Student: The target is thioredoxin-1 from a fly of the melanogaster group: MAGMQKKVIVVDSKNYFDKLIDDAGTSQYVLVEFFATWCGPCAMIGPRLEQLASDYFGRMLVLKIDVDLNEDLAVQYEVNSMPTFLIIKNRVTLIQFVGSNVDRVVNTVEKFVGKVEDSKEHKSKELPVKLP

The starting nanobody, numbered sequentially like the target, is: QVQLAESGGGLVQPGGSLRLSCSASGGIDGLEAMGWYRQAPGKQRELVASIGFGRLGITNYADSVKGRFTISRDNVEKRVYLEMNNLKPEDTAVYYCNAEKDSTSYWGQGTQVTVSS

Predicted starting complex, target first:
Amino acid sequence: MAGMQKKVIVVDSKNYFDKLIDDAGTSQYVLVEFFATWCGPCAMIGPRLEQLASDYFGRMLVLKIDVDLNEDLAVQYEVNSMPTFLIIKNRVTLIQFVGSNVDRVVNTVEKFVGKVEDSKEHKSKELPVKLP
Amino acid sequence: QVQLAESGGGLVQPGGSLRLSCSASGGIDGLEAMGWYRQAPGKQRELVASIGFGRLGITNYADSVKGRFTISRDNVEKRVYLEMNNLKPEDTAVYYCNAEKDSTSYWGQGTQVTVSS
């Protein structure tokens, strides 16, 4: 539904992208995939991206950007190869990488956003380093 | 009907280089991308590299060839090239030129690349 989505959002313009980034602000991470319809490896990761959008609802938006329809965004983020992934928070790109490895995408999301179950439980009690 | 003509295969020693060429003709208005797939005996056909025919020429590579293979295009002549460097025995396969237009895939006849001592 408009404004509230558990699904991957397909971005059709820079204006829409900018609005989504602004709306996410400091409250949500944004995972972005640059893709093309002719990119086989891009198609293969699609189902996992939908799972991430569902699992991280409220904590992270998941966007897809077709480079053939959004050349201005591809230029802005210096996309030279596909698929390219970004994680953005508060309008800042935290990481950008190229590759179709699903495990790398999931691991990267976990590093920046946390594990799926963390927002339902605030029991991240173990720190490996303590003051003497 | 898009028709694809490939050339450049052959036999090469490990560590060697080859350059494949493919040209497209017939009904090529609106061509979206061209690239290369390969198929080794007993294996499924897999992407090697592709390049878009949009303004930016954005590429897509299989992980196994990144850093060794380079795809490029001649947008005027509707031609693509695959520079294959540091070839390994596992690169041995039939290499097929591919073109994408209007959700339809077009294929060349294939050219054999053999990497062997």
């Amino acid at each position: 539904m408009a404004g509230m989505q558990k699904k991957v959002i397909v971005v059709d313009s820079k204006n829409y992208f900018d609005k989504l980034i602004d709306d996410a602000g400091t409250s949500q991470y944004v995972l972005v995939e640059f893709f093309a319809t002719w990119c086989g490896p891009c198609a293969m990761i699609g189902p996992r991206l939908e799972q991430l959008a569902s699992d991280y609802f409220g904590r992270m938006l998941v966007l897809k950007i077709d480079v053939d329809l959004n050349e201005d965004l591809a230029v802005q983020y210096e996309v030279n190869s596909m698929p390219t992934f970004l994680i953005i928070k508060n309008r800042v790109t935290l990481i950008q990488f190229v590759g179709s490895n699903v495990d790398r995408v999931v691991n990267t999301v976990e590093k920046f956003v946390g594990k799926v179950e963390d927002s339902k439980e605030h029991k991240s009690k173990e720190l490996p380093v303590k003051l003497p | 009907q898009v028709q694809l003509a490939e050339s450049g295969g052959g036999l090469v020693q490990p560590g060697g280089s080859l350059r494949l060429s493919c040209s497209a003709s017939g009904g090529i208005d609106g061509l979206e991308a061209m690239g290369w797939y390969r198929q080794a005996p007993g294996k499924q056909r897999e992407l090697v590299a592709s390049i878009g025919f949009g303004r930016l020429g954005i590429t897509n590579y299989a992980d196994s060839v990144k850093g060794r293979f380079t795809i490029s295009r001649d947008n005027v002549e509707k031609r693509v090239y695959l520079e294959m460097n540091n070839l390994k025995p596992e690169d041995t396969a039939v290499y097929y030129c591919n073109a994408e237009k209007d959700s339809t895939s077009y294929w060349g006849q294939g050219t054999q690349v053999t990497v062997s001592s």

All structures and binding effects here are computed predictions, not measurements.

What happens with the binder mutations Gly57Pro, Ile58Phe and Ser103Gly?

Tutor: Predicted affinity increases, and this mutant becomes the current lead. In CDR2, Ile58 lies against target Val67, Asn80, Ser81 and Met82. Phe58 gives up Ser81 but adds Trp38, Ala74 and Val79, so the ring plausibly fills this largely hydrophobic patch better. Binder Pro57 just brushes target Asn80, and position 103 in CDR3 makes no lasting contact. Binder Arg55 loses a backbone hydrogen bond to target Glu71, and binder Leu56 leaves target Val75. This mutant cannot tell us which mutation deserves the credit.

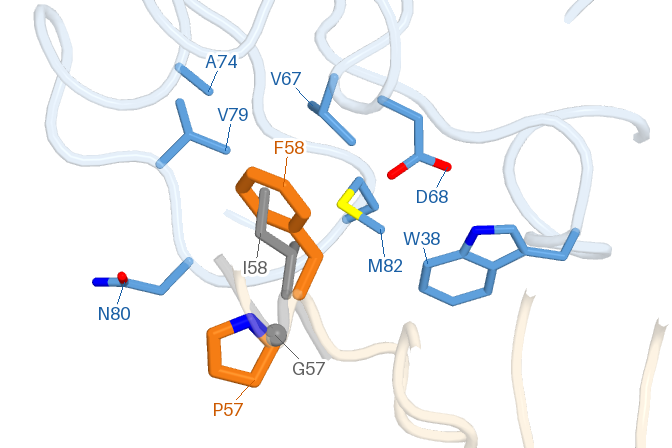
Ile58Phe and Gly57Pro, with old side chains gray, new ones orange, and target residues including Trp38, Val67 and Met82 blue. Each close-up shows one of several predicted models, with close polar atoms joined by dashes; the description keeps to bonds found in a majority of the models.

Student: What about Gly52Leu, Phe58Val and Thr59Asn, all in CDR2?

Tutor: Predicted affinity decreases sharply, and the binder cannot be placed reliably. In the current lead, Gly52 grazes target Trp38, while Thr59 hydrogen-bonds to target Ser81 and pairs its backbone with those of target Asn80 and Met82. Leucine might crowd the tryptophan, valine underfill the phenylalanine's site, or asparagine upset the pairing.

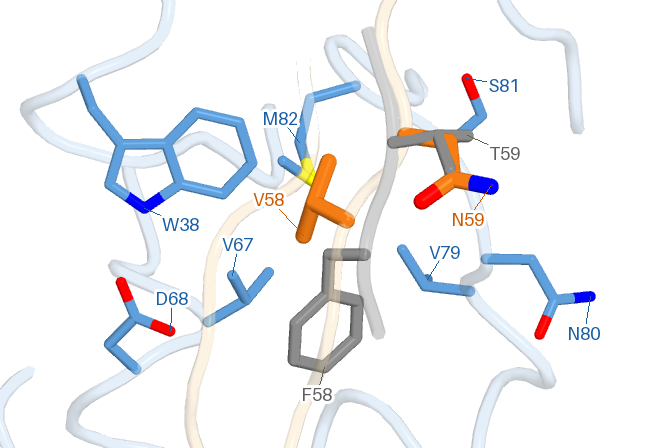
Phe58Val and Thr59Asn, overlaid on the current lead's pose, with target Trp38, Val67, Asn80 and Met82.

Student: And Gly52Asp, Phe58Leu and Thr59Val at the same positions?

Tutor: This mutant comes out far behind in the prediction, with no dependable binding geometry. Valine resembles threonine in shape but lacks its hydroxyl, leucine offers less surface than phenylalanine, and aspartate would put a charge beside target Trp38. Any of these could contribute.

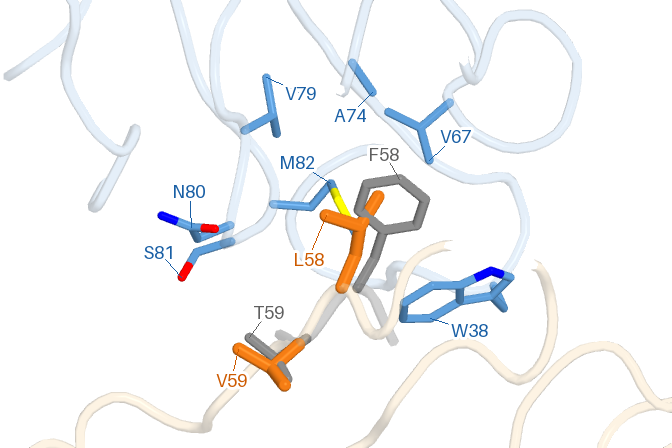
Phe58Leu and Thr59Val near target Trp38, Val79, Ser81 and Met82.

Student: What does Ile51Phe do alone?

Tutor: It causes a large decrease in predicted affinity. Ile51 in CDR2 only skims target Trp38, and the mutant has no trustworthy pose, so contacts don't explain the loss. Perhaps the ring disturbs the nanobody's own packing beneath the loop.

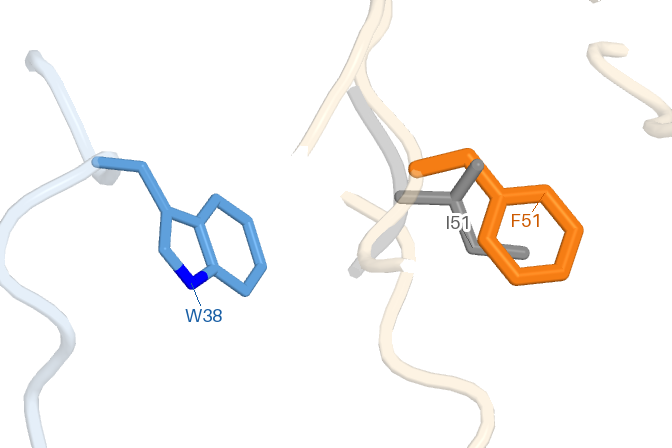
Ile51Phe beside target Trp38.

Student: How does Thr59Pro fare?

Tutor: It falls far behind in the prediction, and no convincing complex emerges. Proline has neither a backbone NH to donate nor a hydroxyl, and it restricts the chain's shape. That probably breaks the hydrogen bonding between binder Thr59 and the target stretch from Asn80 to Met82.

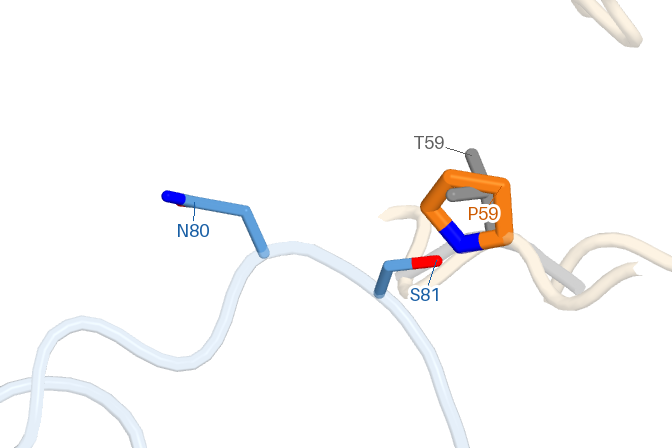
Thr59Pro with target Asn80 and Ser81.

Student: What about Glu32Asp in CDR1?

Tutor: Predicted affinity is essentially unchanged, so the current lead stays. The side chain shortens but keeps its charge, and either version has only glancing contact with target Trp38. Binder Thr59 loses its backbone hydrogen bond to target Ser81 at no apparent cost.

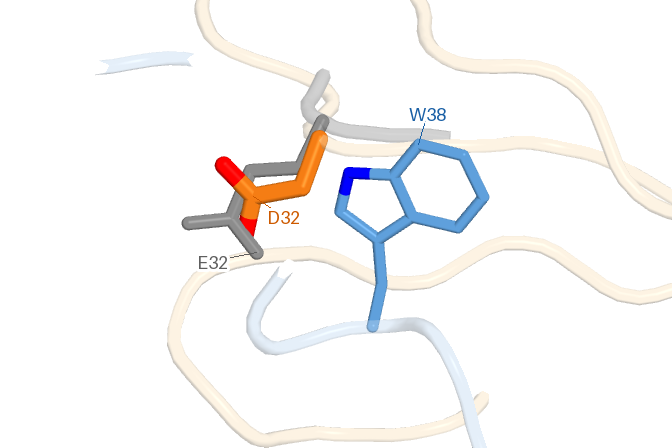
Glu32Asp next to target Trp38.

Student: Suppose Glu32Asp comes with Phe53Met and Asp102Gly?

Tutor: That combination comes out ahead in the prediction, and all three mutations are carried forward. The contacts don't show why. Asp32 still grazes target Trp38, the same bond to target Ser81 disappears, and neither position 53 in CDR2 nor 102 in CDR3 engages the target steadily, before or after. Since Glu32Asp alone is neutral, the gain likely involves one or both of the others, perhaps through loop shape or charge.

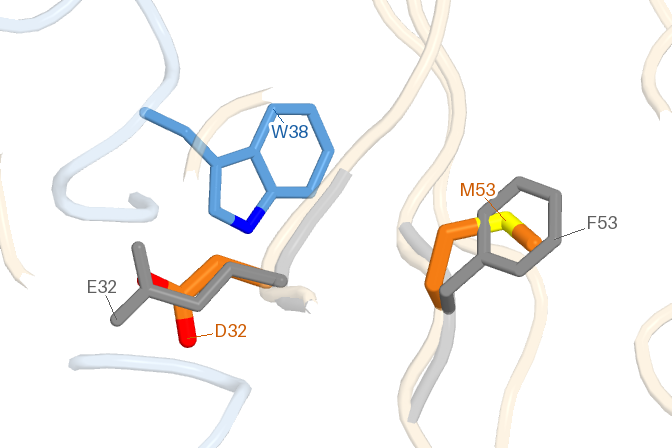
Glu32Asp and Phe53Met with target Trp38.

Student: What is the effect of Gly52Ser?

Tutor: Predicted affinity decreases. Serine rests against target Trp38 where glycine hardly reaches it, so more contact need not help. Glycine may leave room for the indole ring or permit a favorable backbone shape. Either would fit the mutants containing leucine or aspartate here.

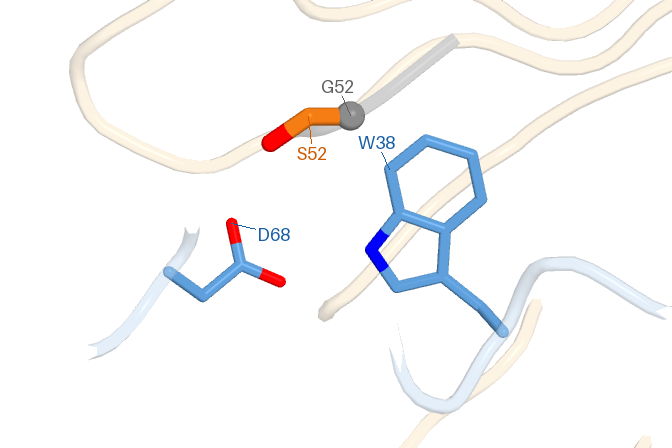
Gly52Ser near target Trp38 and Asp68.

Student: And Ile28Thr, Ala33Gly and Phe58Ile together?

Tutor: They leave the mutant behind the current lead in the prediction. In CDR1, position 28 has no persistent contact either way, while removing the Ala33 methyl loosens contact with target Trp38. Ile58 loses target Trp38 and Ala74, though it gains Ser81. Binder Asp32 adds a backbone hydrogen bond to target Trp38, and binder Leu56 regains target Val75, but thinner packing around the tryptophan may outweigh these gains.

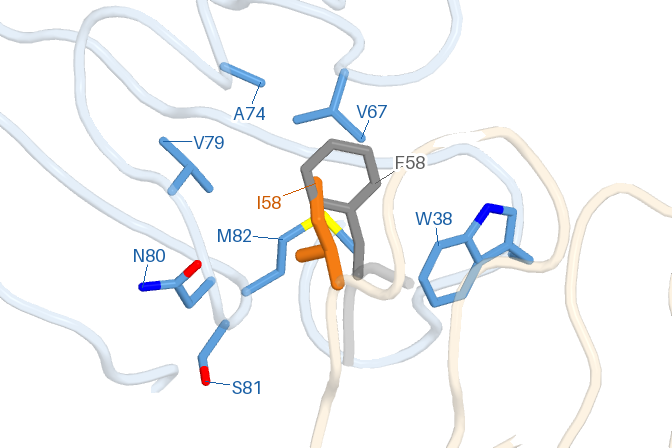
Phe58Ile among target Trp38, Val67, Ala74 and Met82.

Student: What happens with Ile51Thr, Leu56Trp and Thr59Leu?

Tutor: Predicted affinity decreases steeply, and the new contacts are too uncertain to read. In the current lead, Leu56 in CDR2 lies along target Glu71, where tryptophan may be too bulky. Leu59 has no hydroxyl to offer target Ser81, and Thr51 makes a hydrophobic position more polar. Their effects cannot be separated.

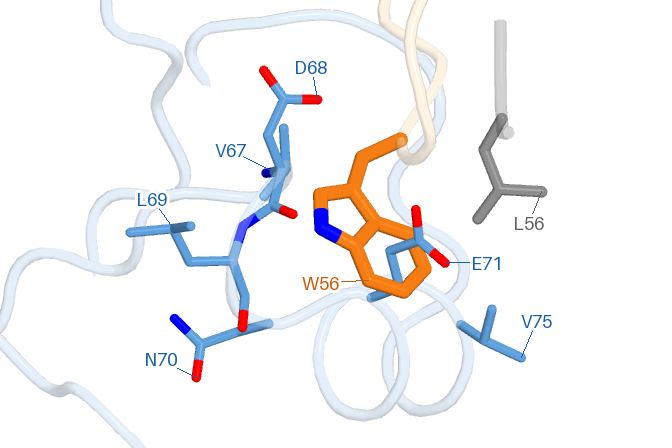
Leu56Trp, superimposed on the current lead's pose, with target Val67, Glu71 and Val75.

Student: How about Ser50Gly, Arg55Lys and Thr59Ile?

Tutor: The prediction puts this CDR2 mutant far behind, without a reliable placement. Glycine removes the Ser50 side chain that meets target Trp38. Lysine keeps the charge of Arg55 but might alter its salt bridge to target Glu71. Isoleucine keeps threonine's branching without its hydroxyl. Every mutant replacing Thr59 so far fares badly, though only proline appears alone.

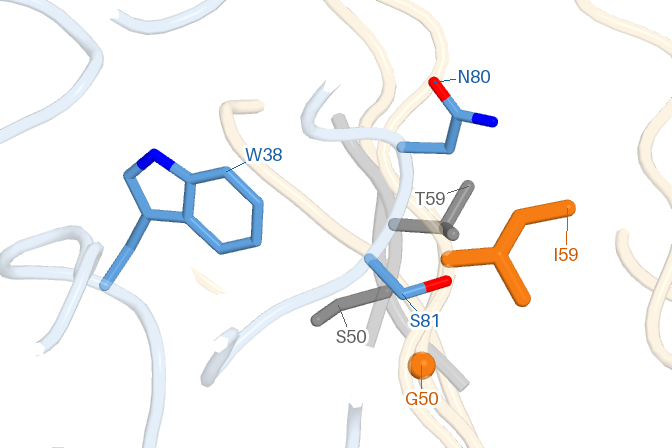
Thr59Ile and Ser50Gly with target Trp38, Asn80 and Ser81.

Student: What does Phe58Ile do by itself?

Tutor: It decreases predicted affinity. Isoleucine keeps target Val67, Asn80 and Met82 and picks up Ser81, but no longer reaches Trp38, Ala74 or Val79. Binder Leu56 recovers target Val75, and binder Thr59 gains hydrogen bonds to target Asn80 and Ser81, without making up the difference. This isolates the advantage of phenylalanine, probably a broad ring that spans the hydrophobic patch.

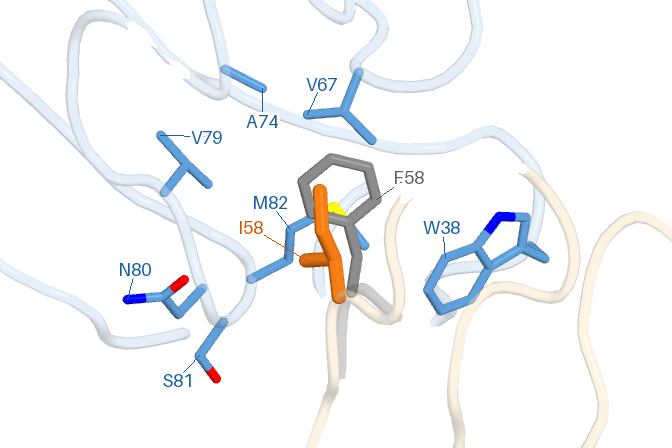
Phe58Ile with target Trp38, Ala74, Val79 and Met82.

Student: And if Phe58Ile is joined by Leu56Asn and Pro57Ala?

Tutor: The decrease in predicted affinity is large, and the binding mode is unresolved. Besides losing the ring, the binder swaps the leucine beside target Glu71 for a polar residue and gives up the rigid proline near target Asn80. Since Phe58Ile alone costs less, one or both probably add to the damage.

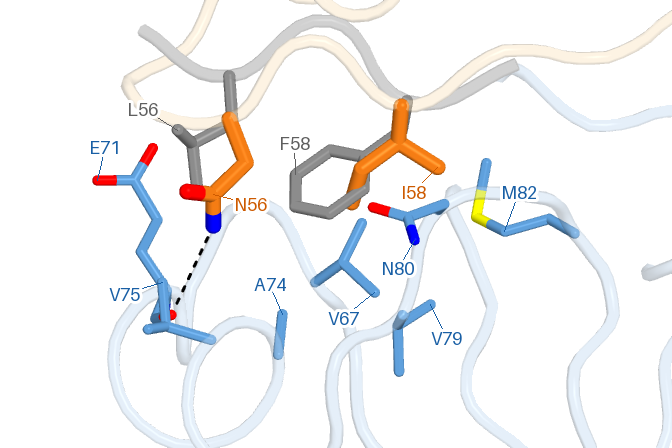
Phe58Ile and Leu56Asn near target Val67, Glu71, Val75 and Met82.

Student: What about Ala33Gln, Ile51Leu and Pro57Tyr?

Tutor: This mutant trails far behind in the prediction, with no credible pose to inspect. Glutamine may not fit where Ala33 meets target Trp38. Ile51 and Pro57 make only slight target contact, so replacing them might act through the shape of CDR2 instead.

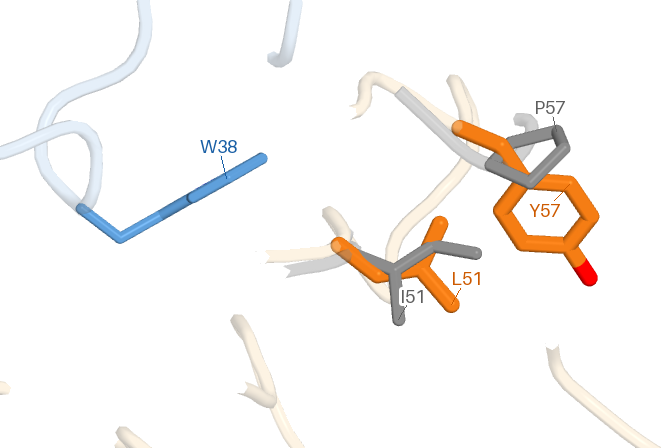
Pro57Tyr and Ile51Leu, laid onto the current lead's pose, with target Trp38.

Student: How does Glu100Leu in CDR3 compare?

Tutor: It comes out about level in the prediction and is not kept. Both glutamate and leucine lean against target Trp38, so a more hydrophobic side chain seems to bring nothing extra here.

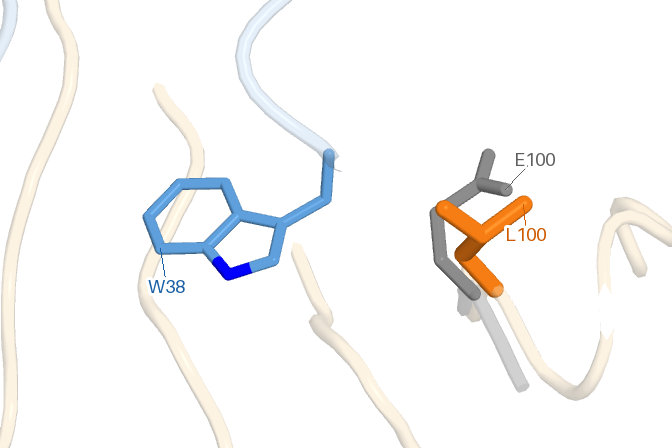
Glu100Leu beside target Trp38.

Student: And Glu100Lys?

Tutor: Predicted affinity increases, making this the current lead. Lysine keeps the contact with target Trp38, and the binder's framework residue Asn60 gains a hydrogen bond to the backbone of target Met82. Leucine also removes the negative charge, without benefit, so the positive charge may matter, possibly through attraction to the indole ring. That remains an inference.

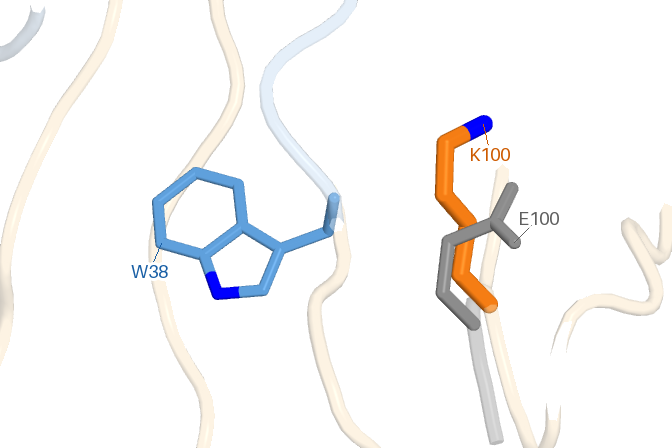
Glu100Lys beside target Trp38.

Student: Which design is best overall?

Tutor: This last lead, which is far ahead of the start in predicted affinity and has a confidently modelled interface. It carries Glu32Asp, Phe53Met, Gly57Pro, Ile58Phe, Glu100Lys, Asp102Gly and Ser103Gly.

Its sequence is: QVQLAESGGGLVQPGGSLRLSCSASGGIDGLDAMGWYRQAPGKQRELVASIGMGRLPFTNYADSVKGRFTISRDNVEKRVYLEMNNLKPEDTAVYYCNAKKGGTSYWGQGTQVTVSS

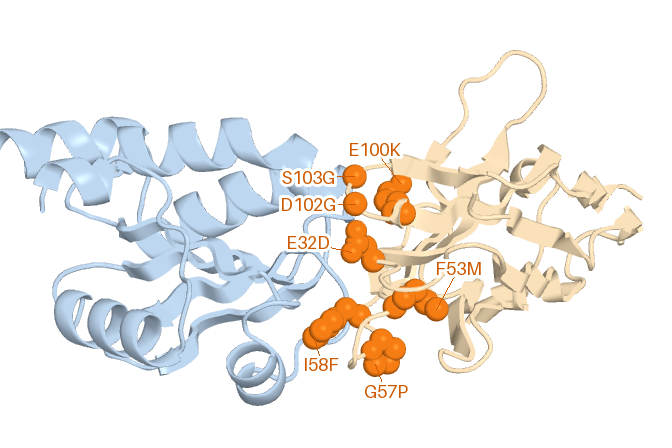
The whole final complex, with the target pale blue, the binder pale orange, and side chains that differ from the start as orange spheres.

Student: So what does this target want from a binder?

Tutor: The predictions favor an interface built on CDR2. Phenylalanine at 58 covers the hydrophobic patch formed by target Trp38, Val67, Ala74, Val79 and Met82. Threonine at 59 supplies a backbone that pairs with target Asn80 and Met82, plus a hydroxyl for target Ser81.

Around target Trp38, they favor glycine at binder position 52 and lysine at 100, with the small Ala33 and Ser50 retained. Binder Arg55 and Leu56 meet target Glu71 through charge and packing, and framework Leu47 and Asn60 rest on target Pro41, though none of these, nor positions 33 and 50, is varied alone.

The predictions argue against proline at 59, phenylalanine at 51, a smaller aliphatic residue at 58, and even a side chain as small as serine at 52. Other replacements of Thr59 also look risky, although that evidence comes only from combined mutations.